Biochemist: The target is a phosphoesterase from Bacillales: MKIIVMSDSHGDQETVKAVSSLSGDATFHCGDSELSFDDPLLENIHTVRGNCDLDSRFPSSVLVEVGNKKVLAVHGHEHDVKRSLMMLYYTAKEQGADIVLFGHSHLYGAEMKDSILFLNPGSTRRPRGGREATYAVIEWDETVRVSFCNIKGELVDSVEMKNLL

The starting nanobody, numbered sequentially along the chain, is: QVQLQESGGGLVQAGGSLRLSCAAAGRSVDDYYMGWFRQAPGKEREFVGTMGKGGSSRYYADSVKGRFIISRDNAKNTVYLQMNSLKPEDTAVYYCAASGVLRYVPSAYAYWGQGTQVTVSS

Backbone model:
């Protein structure tokens, strides 16, 4: 299974178009797209509402089954993710999520807690911490591989995790 | 292009189960986002769930997640809605629909079945 994850694009239509053209079993945008809910660029993307999104038609969260895994996507602004992942972890346990996607901090990263993968793809436009603008690719079969790519599609960082499955 | 026909509706007691079928003709169900919608008396048609193209992903409205399961049988070109732990508020006409794009609203779906009535008694 393969999912494509982006976040915090802040009106960058060209990058959303490019990332959404990538092949995967599902595509997610973790919020702050600053696009209209019915924008054609968001067709075929599971998109949540971030704190900068004016369009209230976006859901605050989505839980998508991809293969046999439950993928929860939120923006994270209501979960205090800039300080701690604890609220998000509690939400993930309540919903039975195997993979949790979030944004808001503009800092890409992946960590495993209690067999739950927590992933921030970074920002496609406004990265923080001196890092590149990124999106993420998550692939799993018997193991889980996370790849962080720059907006040109070049690999920036990767992590392999064996405890998810 | 694709013609859809629902079946399997009926009367069921609260807590019971029912499986709806959506038989497709003209095109493969794999080519579409196959969605289920429902309309209660006096209310607008609402999203129930969708299956992604190729059948590898599923997404459900909050009101039904954990209780309803979308599946398919490609040999029969048919999509199913398994409804478990039914509640009186699930009473509605259920519609199968097909779209080329992923959306959660009725206006994004070009092809519709005729609907099948589900009534959940207390």
């Amino acid at each position: 299974m393969k999912i494509i994850v982006m976040s915090d694009s802040h009106g960058d239509q060209e990058t959303v178009k490019a990332v959404s053209s990538l092949s995967g079993d599902a595509t997610f945008h973790c919020g702050d797209s600053e696009l209209s809910f019915d924008d054609p660029l968001l067709e075929n993307i599971h998109t949540v509402r971030g704190n900068c999104d004016l369009d209230s038609r976006f859901p605050s969260s989505v839980l998508v089954e991809v293969g046999n895994k439950k993928v929860l996507a939120v923006h994270g602004h209501e979960h205090d993710v800039k300080r701690s992942l604890m609220m998000l972890y509690y939400t993930a346990k309540e919903q039975g999520a195997d993979i949790v996607l979030f944004g808001h901090s503009h800092l890409y990263g992946a960590e495993m807690k209690d067999s739950i993968l927590f992933l921030n793809p970074g920002s496609t436009r406004r990265p923080r911490g001196g890092r590149e603008a990124t999106y993420a690719v998550i692939e799993w079969d018997e193991t889980v591989r996370v790849s962080f790519c720059n907006i040109k599609g070049e690999l920036v960082d990767s992590v392999e995790m064996k405890n998810l499955l | 292009q694709v013609q859809l026909q629902e079946s399997g509706g009926g009367l069921v007691q609260a807590g019971g189960s029912l499986r709806l079928s959506c038989a497709a003709a003209g095109r493969s169900v794999d080519d579409y986002y196959m969605g289920w919608f429902r309309q209660a008396p006096g209310k607008e048609r609402e999203f129930v769930g969708t299956m992604g193209k190729g059948g590898s992903s599923r997404y459900y409205a909050d009101s039904v997640k954990g209780r309803f399961i979308i599946s398919r049988d490609n040999a029969k070109n048919t999509v199913y809605l398994q409804m478990n732990s039914l509640k009186p508020e699930d009473t509605a006409v259920y519609y199968c629909a097909a779209s080329g794009v992923l959306r959660y609203v009725p206006s994004a779906y070009a092809y519709w079945g005729q609907g099948t009535q589900v009534t959940v008694s207390s």

Where does it sit?

Structural biologist: Its CDR2 lies along the target's Val62 to Glu65 strand, while CDR1 and CDR3 meet the loops between Phe37 and His46. Every structure and outcome here is computed, not measured.

Biochemist: Leu102 in CDR3 touches target Asn44 and His46. True or false: mutating it to Ile would improve predicted binding.

Structural biologist: False, it would do far worse, with no reliable pose. Branching nearer the backbone may disturb the loop in this setting.

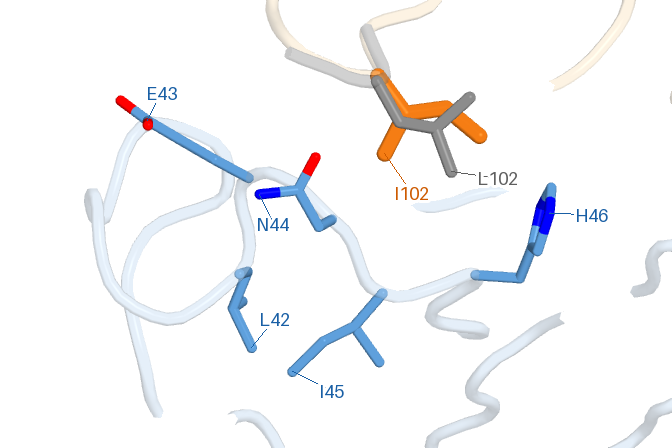
Leu102 to Ile near target Asn44 and His46, with the old side chain gray, the new orange and target residues blue. In every panel, a dashed line is a polar contact in that particular model; only those that persist from model to model count as bonds in the text.

Biochemist: The starting sequence remains our working design. Its CDR2 Arg58 makes a salt bridge and backbone bond with target Glu65 and bonds to Gly67. Is Arg58 to Ser predicted to bind better?

Structural biologist: No, far worse, and its placement is uncertain. Losing the charge that pairs with Glu65 may be responsible.

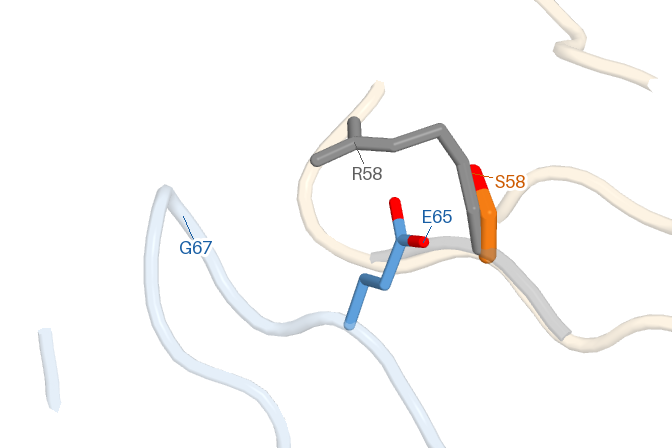
Arg58 to Ser, overlaid on the earlier pose, with target Glu65 and Gly67.

Biochemist: Arg103 in CDR3 hydrogen-bonds to the target backbone from Phe37 to Asp39. Would Arg103 to Asn be expected to raise or lower binding?

Structural biologist: Lower it sharply; no convincing complex emerges. Asn probably lacks the reach and charge for that acidic loop.

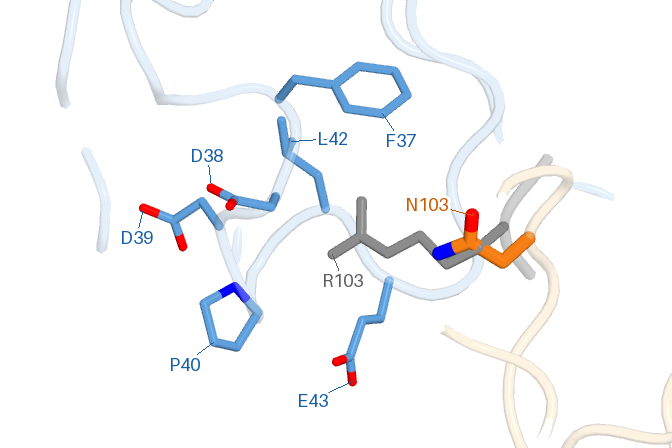
Arg103 to Asn, overlaid on the earlier pose, with target Phe37, Asp38 and Asp39.

Biochemist: Tyr33 in CDR1 rests against target Asn44 and hydrogen-bonds to it. How would you describe the impact of Tyr33 to Pro?

Structural biologist: Strongly negative in the prediction, with no settled pose. Proline cannot supply that bond and may distort the backbone.

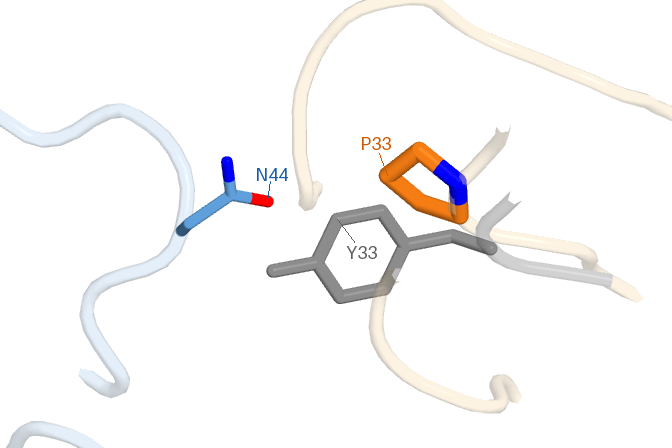
Tyr33 to Pro with target Asn44.

Biochemist: Next come Tyr59 to Ile, Gly100 to Lys and Leu102 to Ile together. Tyr59 in CDR2 covers target His46 and Val62 to Val64, Gly100 in CDR3 grazes Asn44, and Leu102 touches Asn44 and His46. True or false: this candidate would outperform the working design.

Structural biologist: True, by a wide predicted margin, so it becomes the working design. Ile59 keeps the strand contacts but leaves His46, and Lys100 only grazes Asn44. Ile102 lies against Asn44, Ile45 and His46 and bonds backbone to backbone with Glu43. The binder's Tyr104 gains target Pro59 and Val62. Since Ile102 alone does poorly, context evidently matters, but no single mutation can take the credit.

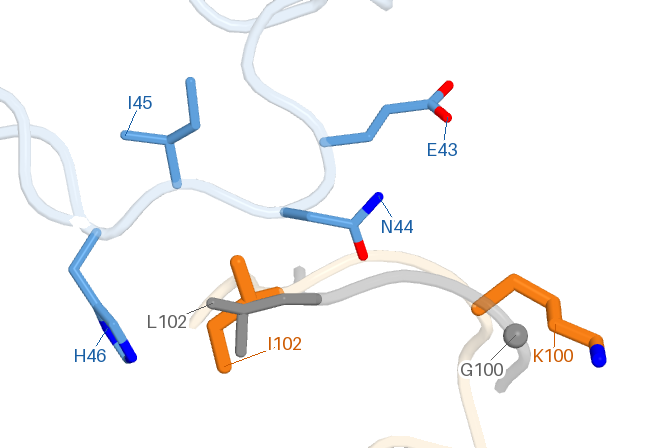
Leu102 to Ile and Gly100 to Lys with target Glu43 through His46.

Biochemist: Ser56 in CDR2 touches target Met1 and hydrogen-bonds to Asp25 and Gly67. Is Ser56 to Gly predicted to bind better?

Structural biologist: No, worse. Only the backbone bond to Gly67 survives, suggesting the small polar side chain contributes.

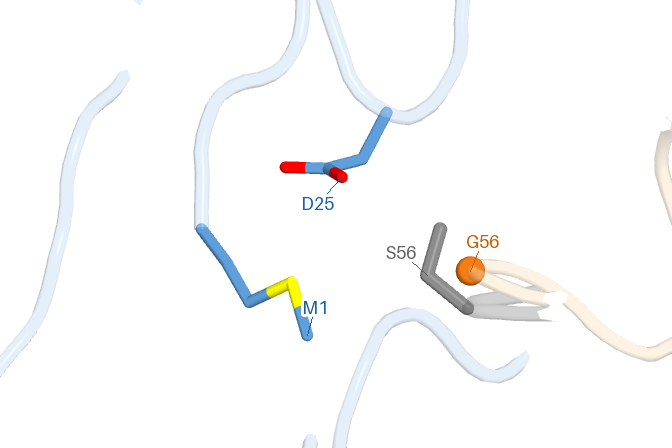
Ser56 to Gly with target Met1 and Asp25.

Biochemist: Ile59 sits on the target strand, Lys100 skims Asn44, and Ile102 lies along Glu43 to His46. Would Ile59 to Tyr, Lys100 to Gly and Ile102 to Val be expected to raise or lower binding?

Structural biologist: Lower it greatly, leaving no dependable pose. This is the starting sequence with Val102, so it may both undo helpful changes and underfill that spot.

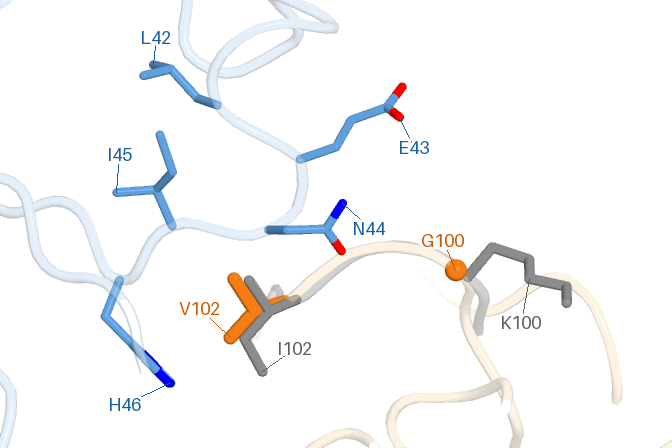
Ile102 to Val and Lys100 to Gly with target Leu42 through His46.

Biochemist: Ile59 contacts target Val62, Leu63 and Val64. What is the impact of Ile59 to Val alone?

Structural biologist: Positive in the prediction, and it carries forward. Val59 keeps Val62 and Val64, though the binder's Ser56 loses a bond to Asp25 and Tyr104 its packing against His46. A compact hydrophobic group may sit more easily here, but the contacts don't explain the gain.

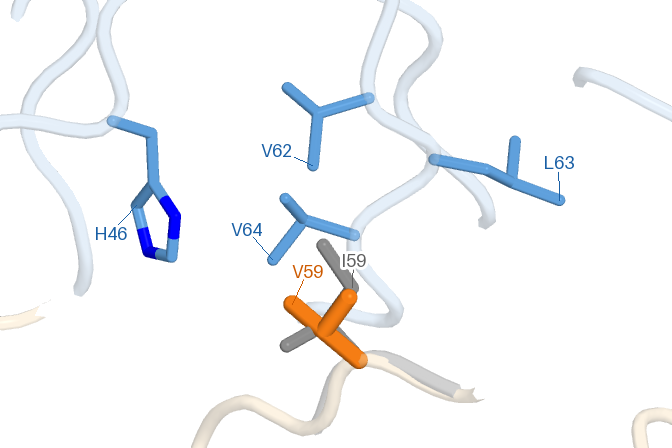
Ile59 to Val with target His46 and Val62 through Val64.

Biochemist: Val59 meets the target valines. In CDR3, Tyr104 bonds to target His46 and touches Pro59 and Val62, while Val105 touches Phe37. True or false: Val59 to Asp, Tyr104 to Trp and Val105 to Asp would improve predicted binding.

Structural biologist: False, it would fall far behind, without a credible pose. Charges facing hydrophobic patches could be responsible, as could losing the tyrosine hydroxyl.

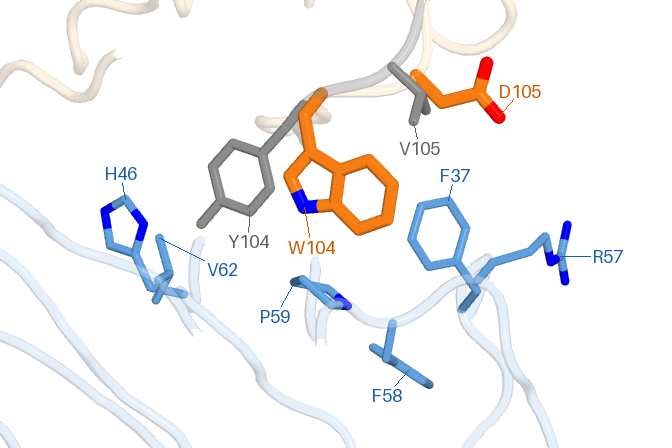
Tyr104 to Trp and Val105 to Asp, overlaid on the earlier pose, with target Phe37, His46, Pro59 and Val62.

Biochemist: Ser57 in CDR2 only brushes target Asp25 and Val64 to Val66, Arg58 now has just its backbone bond to Glu65, and Val105 touches Phe37. Is Ser57 to Ala with Arg58 to Asp and Val105 to Asp predicted to bind better?

Structural biologist: No, far worse, and it cannot be placed with confidence. Added negative charge plausibly suits this acidic surface badly, though the effects are entangled.

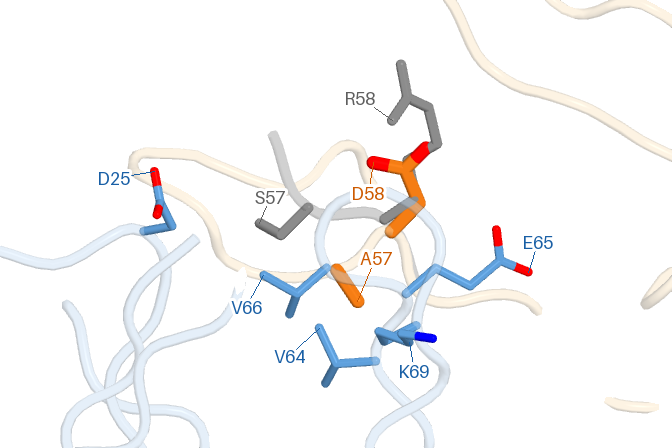
Ser57 to Ala and Arg58 to Asp, overlaid on the earlier pose, with target Asp25 and Val64 through Val66.

Biochemist: Tyr33 bonds to target Asn44, Val59 meets Val62 and Val64, and Ile102 lies along Glu43 to His46. Would Tyr33 to Ala, Val59 to Tyr and Ile102 to Asn be expected to raise or lower binding?

Structural biologist: Lower it steeply, with no trustworthy pose. Both side chains facing Asn44 change character and position 59 grows, so the cause could lie with any of them.

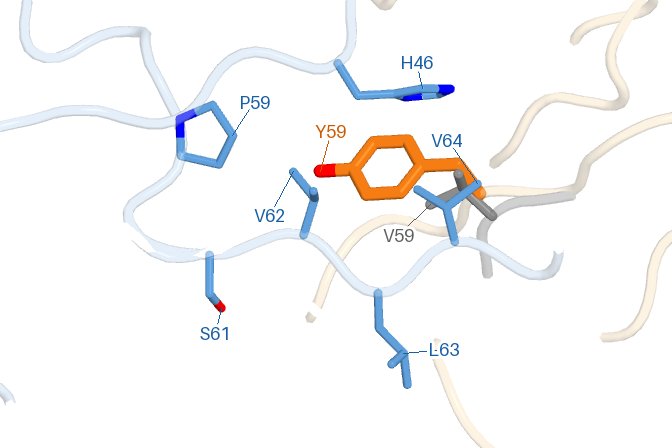
Val59 to Tyr with target His46, Val62 and Val64.

Biochemist: Ser57 makes only glancing contact around target Val64 and Val66. What is the impact of Ser57 to Trp?

Structural biologist: Predicted to be positive, making this the working design. Trp57 nestles against target Ala26, His46, Val64 and Val66, probably covering a largely hydrophobic patch that serine leaves open. That seems to outweigh the binder's Tyr33 losing its packing against Asn44 and Lys53 its bond there.

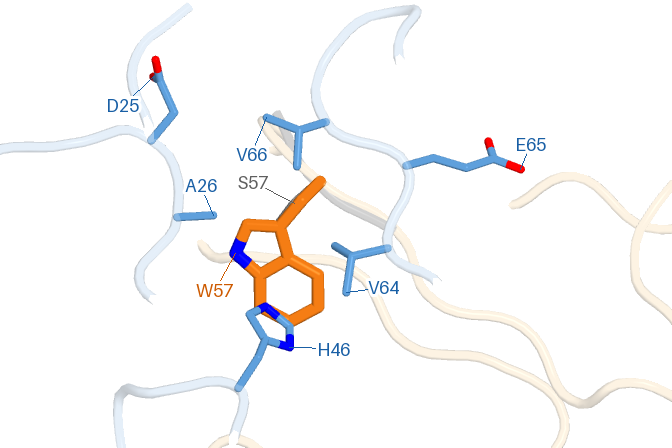
Ser57 to Trp with target Ala26, His46, Val64 and Val66.

Biochemist: Trp57 covers that patch, Val59 meets the target valines, and Ile102 touches Asn44 to His46. True or false: Trp57 to Ser, Val59 to Tyr and Ile102 to Val would improve predicted binding.

Structural biologist: False, it would do much worse, with an unresolved pose. Shrinking positions 57 and 102 while enlarging 59 presumably spoils the fit.

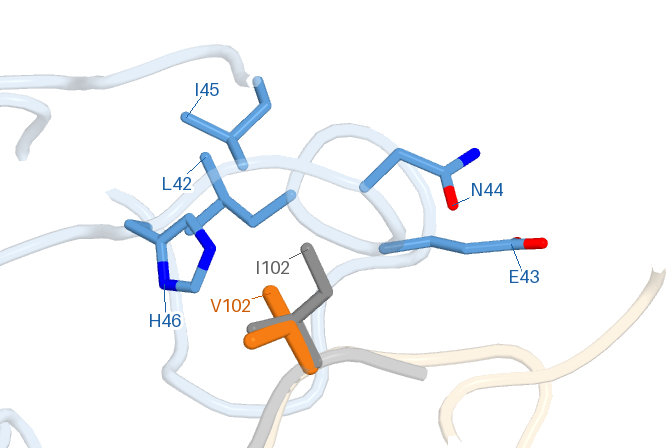
Ile102 to Val with target Leu42 through His46.

Biochemist: Arg58 bonds through its backbone to target Glu65. Is Arg58 to Asp alone predicted to bind better?

Structural biologist: No, far worse, with no reliable arrangement. Asp could make that bond too, so repulsion from Glu65 is a plausible cause. Together with the Ser result, this suggests positive charge matters even without a modelled salt bridge.

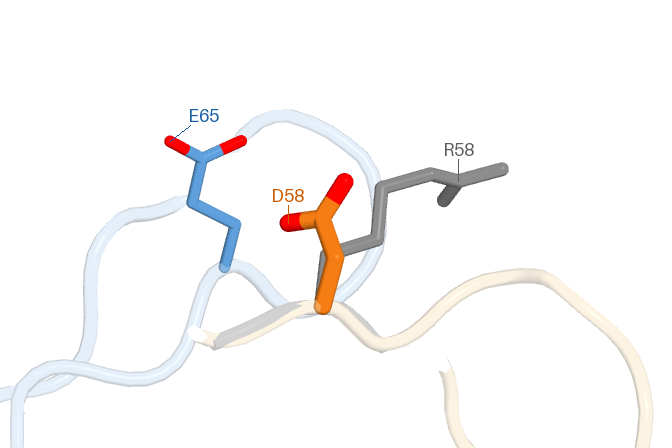
Arg58 to Asp, overlaid on the earlier pose, with target Glu65.

Biochemist: Tyr33 bonds to target Asn44, Ser56 to the backbone of Asp25 and Gly67, and Arg103 now to that of Phe37 and Leu42. Would Tyr33 to Phe, Ser56 to Arg and Arg103 to Ser be expected to raise or lower binding?

Structural biologist: Lower it heavily. The pose shifts, Phe33 only skims Glu43 and Asn44, and Ser103 hardly reaches Phe37. Trp57 loses Val66, and Val105 loses Phe37. Arg56 gains a salt bridge to Asp25, which apparently cannot offset the lost hydrogen bonds and packing.

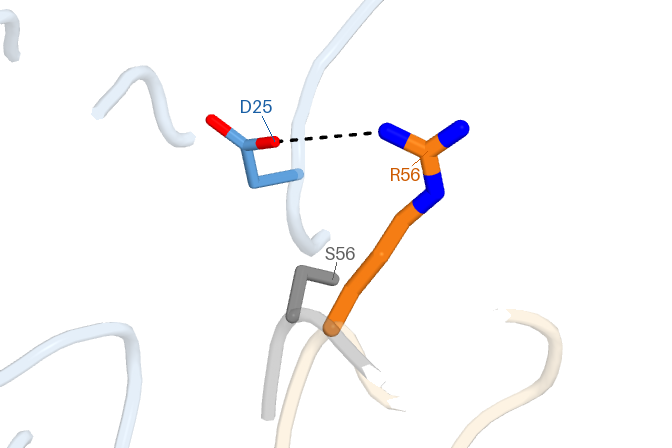
Ser56 to Arg with target Asp25.

Biochemist: Arg103 also leans against target Phe37 and Leu42. What is the impact of Arg103 to Phe?

Structural biologist: Strongly negative in the prediction, with no convincing pose. Bulk alone seems insufficient, since Phe cannot donate arginine's side-chain hydrogen bonds.

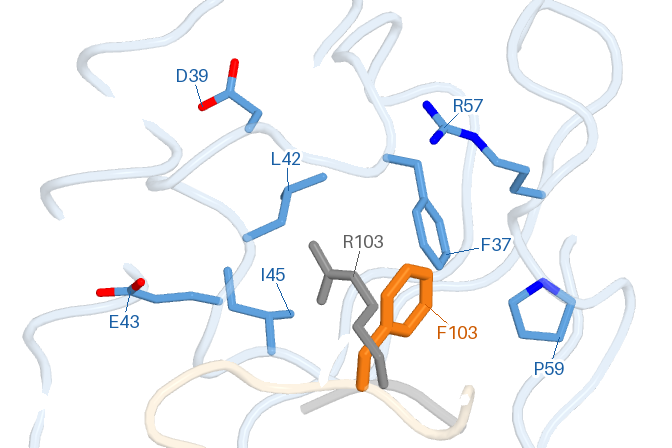
Arg103 to Phe, overlaid on the earlier pose, with target Phe37, Asp39, Leu42 and Glu43.

Biochemist: Which design is best overall?

Structural biologist: The one carrying Trp57, Val59, Lys100 and Ile102. Its modelled interface is confident, and it is predicted to bind far better than the start: QVQLQESGGGLVQAGGSLRLSCAAAGRSVDDYYMGWFRQAPGKEREFVGTMGKGGSWRVYADSVKGRFIISRDNAKNTVYLQMNSLKPEDTAVYYCAASKVIRYVPSAYAYWGQGTQVTVSS

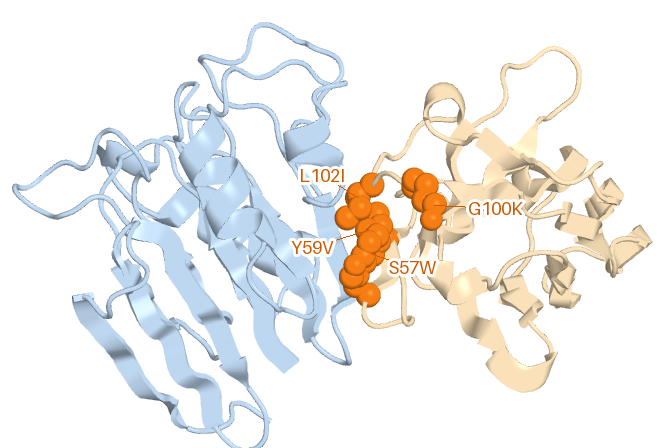
The whole final complex, with the target pale blue, the binder pale orange and side chains differing from the start as orange spheres.

Biochemist: What does this target want from a binder?

Structural biologist: In CDR2, the predictions favor a large aromatic at 57 over target Ala26, His46, Val64 and Val66, and a compact hydrophobic residue at 59 against Val62 and Val64. They favor Ser56 beside Asp25 and Arg58 along Glu65.

Across the target loops, they favor Tyr33 bonding to Asn44 and Arg103 reaching the backbone of Phe37 and Leu42. Ile102 fits along Glu43 to His46, but is favored only in company with the changes at 59 and 100, and Lys100's own role is unclear. Tyr104 at His46 and Val105 at Phe37 complete that side, though neither is varied alone.

The predictions argue against replacing Arg58 or Arg103, stripping Ser56 to glycine, losing Tyr33's hydroxyl, and adding aspartates beside acidic or hydrophobic target residues, although some of that evidence comes from combined mutations.